A lysine on a helix stands at the edge of an otherwise largely hydrophobic site, its positive charge next to a set of strands rich in leucine, isoleucine and other nonpolar residues. The site belongs to a VRR-NUC domain-containing protein from Fusobacterium, the target for this ranked series of nanobody variants. Every structure and binding effect described here is computed, and none has been measured.

Target sequence: MKKSEREIEAYLVKSIKNKNGLCMKWTSPGNAGVPDRIVIVPGGDVYFVELKAEGKREDLSPLQRNFINKLKNLNCDARVIASFKEVDEFIEEVMPNEVYTT

Starting nanobody: EVQLVESGGGLVQPGGSLRLSCAASGRTESIFLMAWYRQAPGKGRELVAGILFGGGTDYADSVKGRFTISRDNAKNTLYLQMNSLRPEDTAVYYCAAYVLRILSESDPEGFTQKYWGQGTLVTVSS

Predicted starting complex, target first:
């Protein structure tokens, strides 16, 4: 059974909190199409994450697509996450083993 | 450019309270996120709390219910109210601000940057 956007978002929030990060809902009245979540990790890096239901990864509005591209052009990490597997991969990528970071 | 100056640290007994302040100056209009971090001796820097410009907040589980992050937009000042302090809260506390500048007529090259304060020491000791 495919996971809903809400289920994937909840899994992301829990996974980030379990690794001592923060995962905050981003609302910006003056900017349509902003990503759903801002993720902060213990090292201080920030990630902009748009959540989509499983199988709906390509279902971005023009405004969402434009804003994500703007963020990427500013060298921000902005991405779409649309499965539990993609959440796990994201966590592994951004939360490396802190003891051996060099 | 953004400068951040923390204050309000000190020595306090377990169960006590402190309020930390972080005054932001310079080009603060592009700050979208501010956060408190802390670093205990011999440990890595850890995230304590964050606040978005729109008012959304989140906290590390270890401080939830005891610490409150807030912001005074008129003074460009970030606060951390710390209640029910424990010895494990002992650390240097750092303010961080995250700037996102979108390309505009007056700033043709957008950028993102993270700024850190110098830290303020909090010691919780019996």
């Amino acid at each position: 059974m495919k996971k809903s956007e809400r289920e994937i978002e909840a899994y992301l929030v829990k996974s980030i909190k379990n690794k001592n990060g923060l995962c905050m809902k981003w609302t910006s009245p003056g900017n349509a199409g902003v990503p759903d979540r801002i993720v902060i990790v213990p090292g201080g890096d920030v990630y902009f994450v748009e959540l989509k239901a499983e199988g709906k990864r390509e279902d971005l509005s023009p405004l969402q697509r434009n804003f994500i591209n703007k963020l990427k052009n500013l060298n921000c990490d902005a991405r779409v996450i649309a499965s539990f597997k993609e959440v796990d991969e994201f966590i592994e990528e951004v939360m490396p083993n802190e003891v051996y970071t060099t | 450019e953004v400068q951040l100056v923390e204050s309000g640290g000190g020595l306090v007994q377990p169960g006590g309270s402190l309020r930390l302040s972080c005054a932001a100056s310079g080009r603060t209009e592009s700050i979208f996120l501010m956060a408190w971090y802390r670093q205990a001796p011999g440990k890595g820097r850890e995230l304590v709390a964050g606040i978005l410009f729109g008012g959304g907040t989140d906290y590390a589980d270890s401080v939830k219910g005891r610490f409150t992050i807030s912001r005074d937009n008129a003074k460009n000042t970030l606060y951390l109210q710390m209640n029910s302090l424990r010895p494990e809260d002992t650390a240097v506390y750092y303010c961080a601000a995250y700037v996102l500048r979108i390309l505009s007529e007056s700033d043709p090259e957008g950028f993102t940057q993270k700024y850190w304060g110098q830290g303020t020491l909090v010691t919780v000791s019996s």

Numbering runs sequentially along each chain and follows no antibody scheme. The lysine is target K17, which forms a salt bridge with binder D58 in CDR2. CDR1 and the framework rest against the target's strands, while CDR3 reaches the helix carrying target L71. Each design is built on, and compared with, the best so far, called the baseline.

## Design 1: L52I

As a result of L52I, the nanobody makes a large gain in predicted affinity. In CDR2, leucine lies against target M24 and W26. Isoleucine keeps those contacts and also reaches target I38, so branching closer to the backbone seems to fit this hydrophobic patch better. Binder K64 ends up near the like charge of target K17, apparently a tolerable cost. L52I joins the baseline.

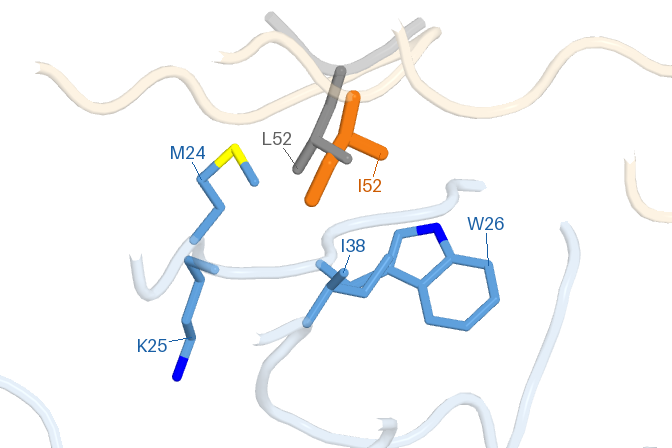
L52I beside target M24, K25, W26 and I38, with the old side chain in gray, the new one in orange and target residues in blue. The close-ups each come from a single predicted structure, whose polar contacts are dashed; only those that persist from model to model count as bonds in the text.

## Design 2: G56N and L103P

If G56N and L103P are applied together, predicted binding goes up. In CDR2, glycine only grazes target M24 and K25, whereas asparagine hydrogen-bonds to the K25 backbone. In CDR3, leucine hardly meets target K70, while the proline's backbone accepts a hydrogen bond from it. Either mutation could be responsible, and both are carried forward.

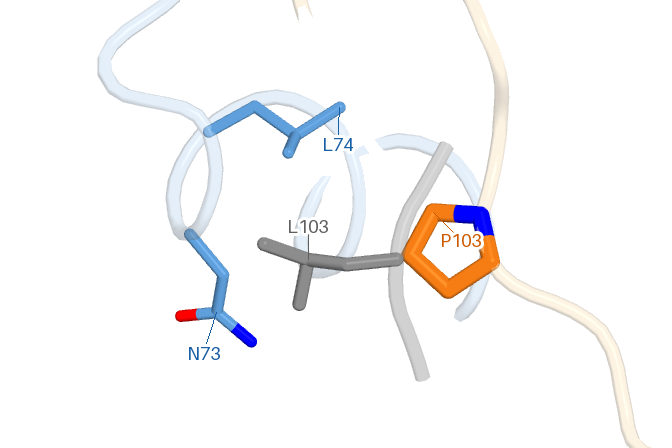
L103P with target N73 and L74.

## Design 3: G50H

Our model suggests that G50H severely hinders recognition of the target. This CDR2 glycine sits just within reach of target L22 and M24. The histidine variant has no reliable modelled pose, so its contacts are unknown, though a lack of room for the ring is a plausible cause. The baseline keeps glycine.

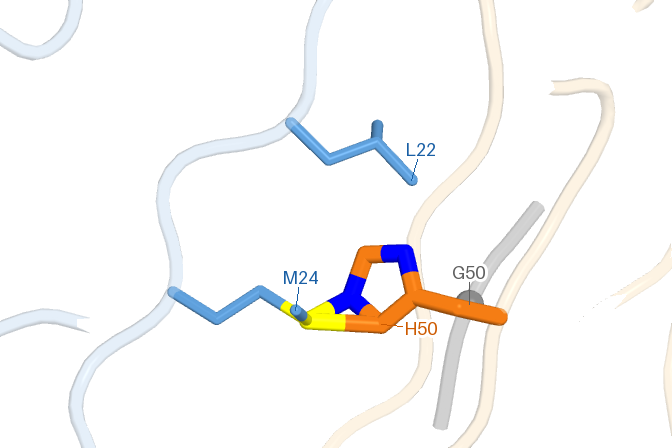
G50H with target L22 and M24.

## Design 4: K114A

In the presence of K114A, computed binding appears essentially unaffected. The CDR3 lysine forms a salt bridge with target D45 and a hydrogen bond to the backbone of target G44, while alanine makes no lasting contact. Those bonds may be worth little, or a new hydrogen bond from binder N56 to target T27 may compensate. The baseline stands.

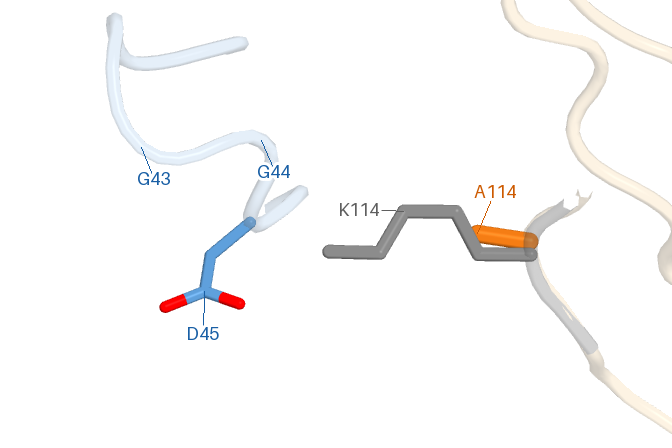
K114A with target G43, G44 and D45.

## Design 5: I102M

The modelled interaction between the target and the I102M variant is about the same. Both CDR3 side chains rest on F67, K70 and L71 of the target helix, suggesting that one hydrophobic residue can stand in for another. The hydrogen bond between binder P103 and target K70 disappears at no evident cost. Isoleucine stays.

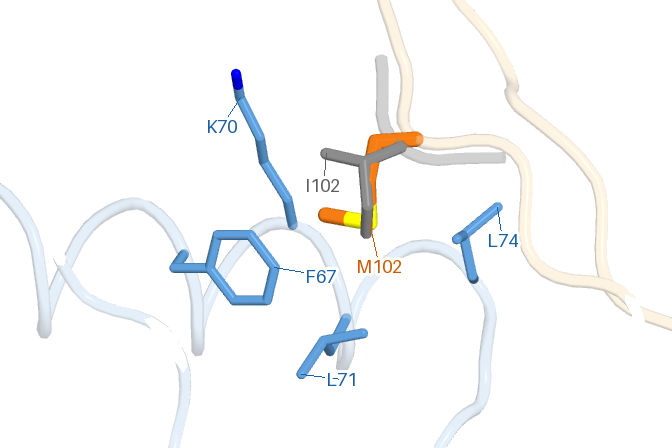
I102M with target F67, K70, L71 and L74.

## Design 6: L100F

In the L100F variant, predicted recognition of the target is poorer. This CDR3 leucine nestles among target W26, F48 and L71, where a loop, a strand and a helix meet. Phenylalanine keeps W26 but trades F48 and L71 for target L74. The larger, flat ring probably cannot settle into the same space, and leucine is retained.

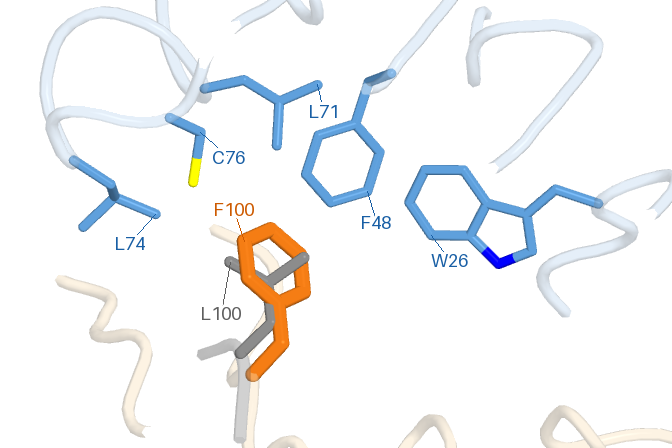
L100F with target W26, F48, L71, L74 and C76.

## Design 7: I102G

As a result of I102G, predicted affinity drops. Glycine gives up the packing against target F67, K70 and L71. Binder L100 also loses target F48, and binder P103 loses its bond to K70. Since I102M sheds that same bond harmlessly, the missing hydrophobic contact, perhaps with a floppier CDR3, is the likelier cause. The mutation is dropped.

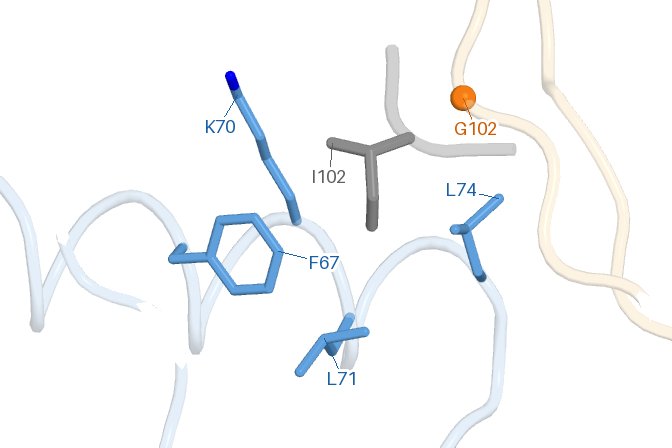
I102G with target F67, K70, L71 and L74.

## Design 8: T57M and I102L

If T57M and I102L are applied to the binder, binding is expected to stay roughly flat. Position 57 in CDR2 only brushes target M24 with either side chain. Leucine at 102 keeps target F67 but lets go of K70 and L71. The hydrogen bonds from binder D58 to the target C23 backbone and between binder P103 and K70 also vanish. Partial coverage of the helix may be enough, although the mutations could be offsetting each other. Neither is kept.

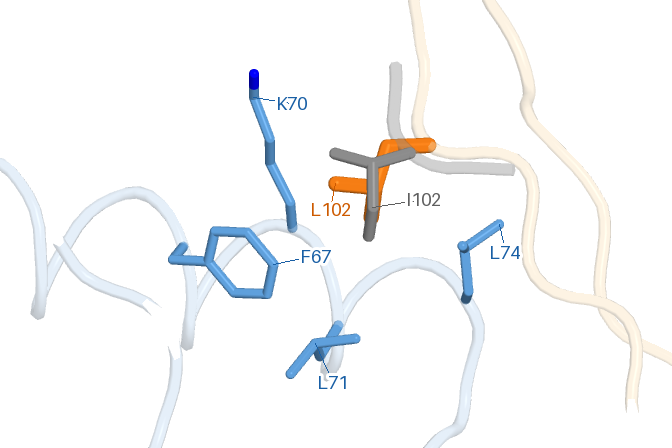
I102L with target F67, K70, L71 and L74.

## Design 9: Y98L

Our model suggests that Y98L has little effect on recognition. The CDR3 tyrosine touches target V46 and hydrogen-bonds to the backbone of target G44. Leucine preserves only the V46 contact, and binder K114 loses its own bond to G44 as well. As with K114A, polar contacts along this edge look dispensable. The baseline is unchanged.

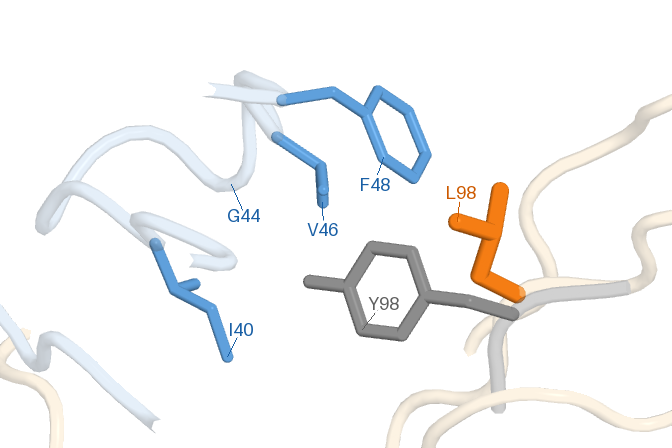
Y98L with target I40, G44, V46 and F48.

## Design 10: D58F

In the presence of D58F, computed binding appears greatly diminished. The CDR2 aspartate pairs with the charge of target K17, hydrogen-bonds to the C23 backbone and lies against K17, L22 and M24. Phenylalanine manages only nonpolar contact with target G21 and L22.

The disruption spreads: binder Y59 loses its backbone hydrogen bond to K17, binder L47 loses G21, and binder I52 loses target I38. Missing charge and added bulk could both contribute. Aspartate stays.

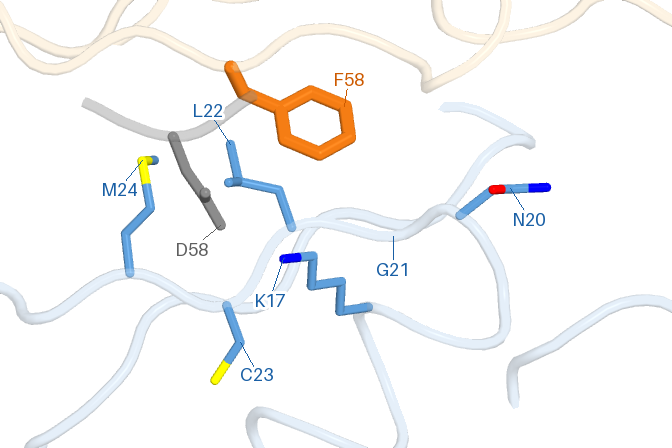
D58F with target K17, N20, G21, L22, C23 and M24.

## Design 11: N56Q

The predicted interaction between the target and the N56Q variant is largely unaffected. Glutamine keeps the hydrogen bond from CDR2 to the backbone of target K25, and its longer chain adds packing against target M24 and K25. Either amide seems to serve, with no clear reward for the extra contact. Asparagine remains.

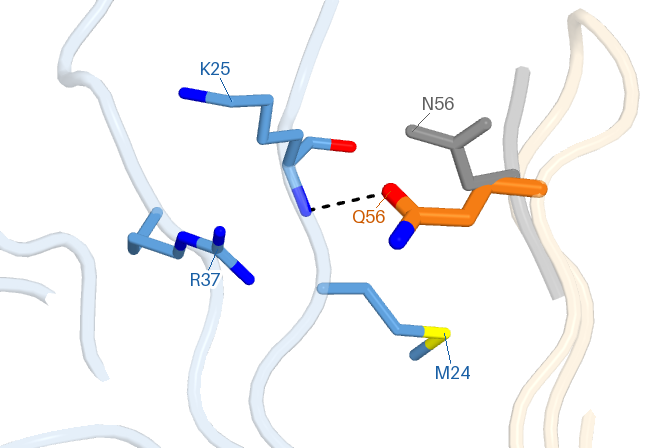
N56Q with target M24, K25 and R37.

## Design 12: I51V

In the I51V variant, modelled recognition is intact but no better. Both side chains at this CDR2 position scarcely reach target M24, which may be why trimming a carbon matters so little. Binder L47, in the framework, picks up target V41 and P42 without apparent benefit. The baseline holds.

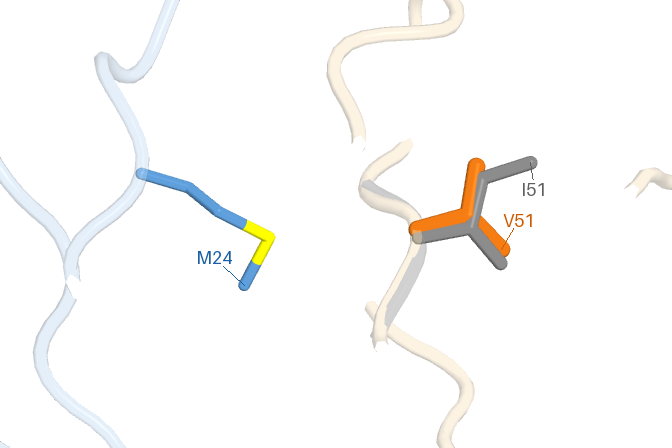
I51V with target M24.

## Design 13: F53I

As a result of F53I, predicted affinity rises. Neither phenylalanine nor isoleucine makes a persistent target contact from this CDR2 position. Binder D58 even loses its packing against target K17 and its bond to the target C23 backbone, though the salt bridge survives. The contacts do not explain the gain. F53I enters the baseline.

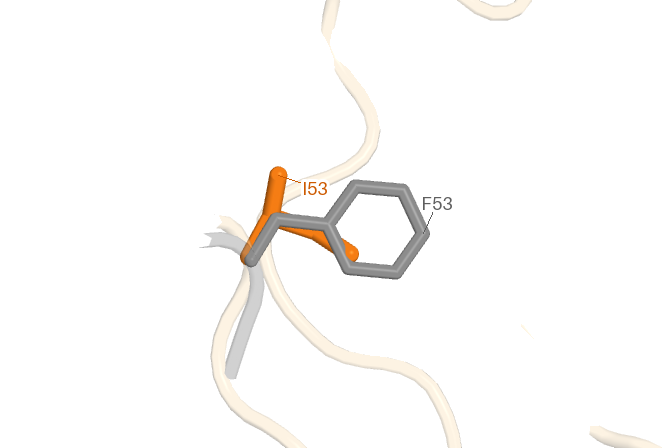
F53I, with no target residue close enough to be drawn.

## Design 14: D58L

If D58L is applied, predicted binding falls sharply. Leucine rests against target L22 and M24 just as aspartate does, but the salt bridge to target K17 is gone, along with the bond from K17 to the binder Y59 backbone. D58F shares these losses. Because leucine is closer to aspartate in size and preserves the packing, the result points to the negative charge as the essential feature. D58 is retained.

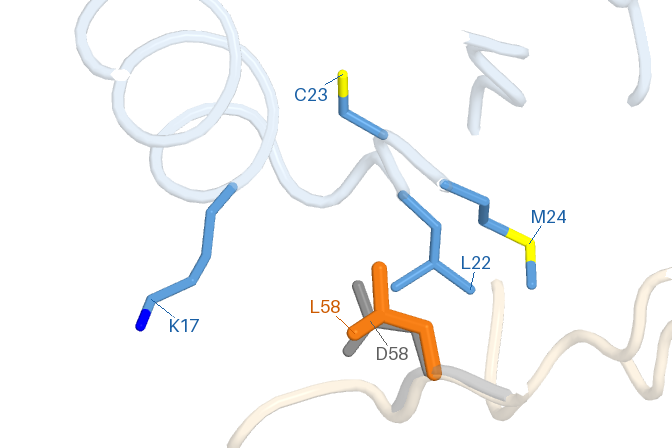
D58L with target K17, L22, C23 and M24.

## Design 15: G50Y

Our model suggests that G50Y strongly hinders recognition. Where glycine merely skims target L22 and M24, tyrosine presses against them and against target I40. Its neighbours pay for this: binder L47 loses target G21, and binder I52 loses target W26 and I38. The ring probably props the surfaces apart, which would also fit the G50H result. Glycine stays.

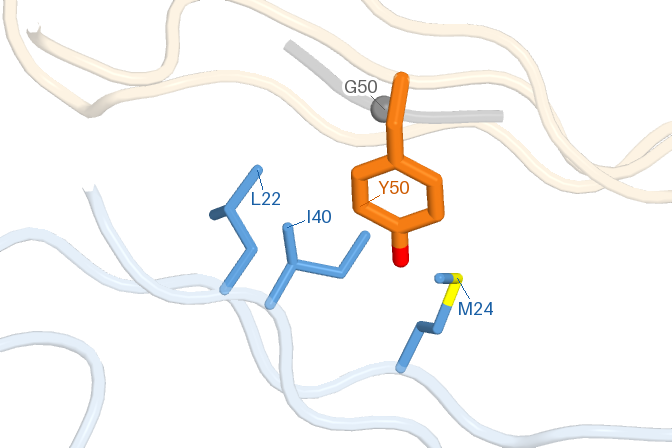
G50Y with target L22, M24 and I40.

## Design 16: G110V

In the presence of G110V, modelled binding appears much weaker. Valine turns this CDR3 glycine's glancing contact with target L74 into real packing, but binder I102 and P103 both lose hold of target K70. Similar losses are tolerated in design 8, so the contacts alone do not account for the drop. The loop may need a backbone shape that glycine allows and valine resists. The mutation is not kept.

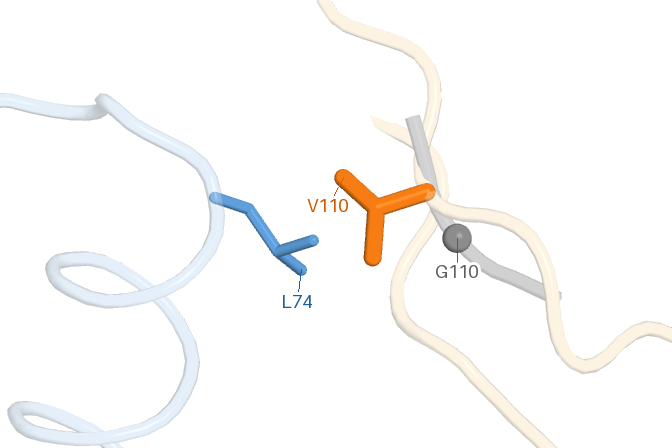
G110V with target L74.

## The resulting nanobody

The best overall is design 13, which carries L52I, F53I, G56N and L103P. Its predicted binding is far better than that of the starting nanobody, and its interface is modelled with confidence.

Final sequence: EVQLVESGGGLVQPGGSLRLSCAASGRTESIFLMAWYRQAPGKGRELVAGIIIGGNTDYADSVKGRFTISRDNAKNTLYLQMNSLRPEDTAVYYCAAYVLRIPSESDPEGFTQKYWGQGTLVTVSS

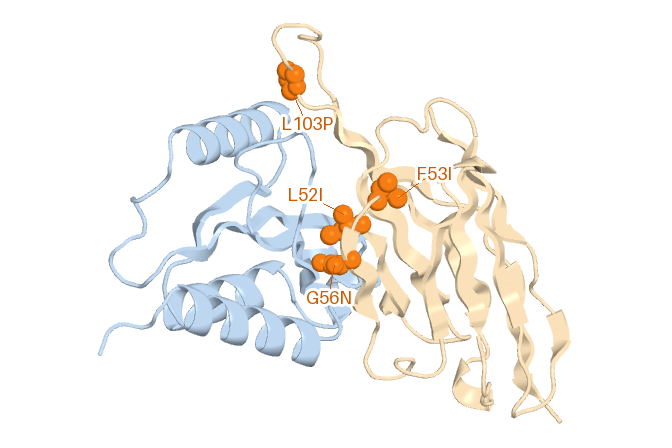
The whole final complex, with the target in pale blue, the binder in pale orange and the side chains that differ from the start as orange spheres.

## What this target wants

The predictions favor a negative charge facing target K17, next to closely fitted hydrophobic packing. Aspartate at binder position 58 supplies the charge, joined in the final model by a salt bridge from binder D61 and a hydrogen bond from the Y59 backbone.

For the packing, they favor isoleucine at 52 against target M24, W26 and I38, and leucine at 100 among target W26, F48 and L71. Position 102 calls for a hydrophobic side chain against target F67, with some latitude in shape. Binder F32, L33 and L47 also cover the strands, though no design varies them. Asparagine at 56 and proline at 103 are favored as a pair, and isoleucine at 53 for reasons that remain unclear. The polar bonds from positions 98 and 114 seem to matter less.

The predictions argue against hydrophobic replacements for D58, rings at 50, phenylalanine at 100, glycine at 102 and valine at 110. The glycines at 50 and 110 are best left alone: at both, a larger side chain can touch more of the target and still make predicted binding much worse.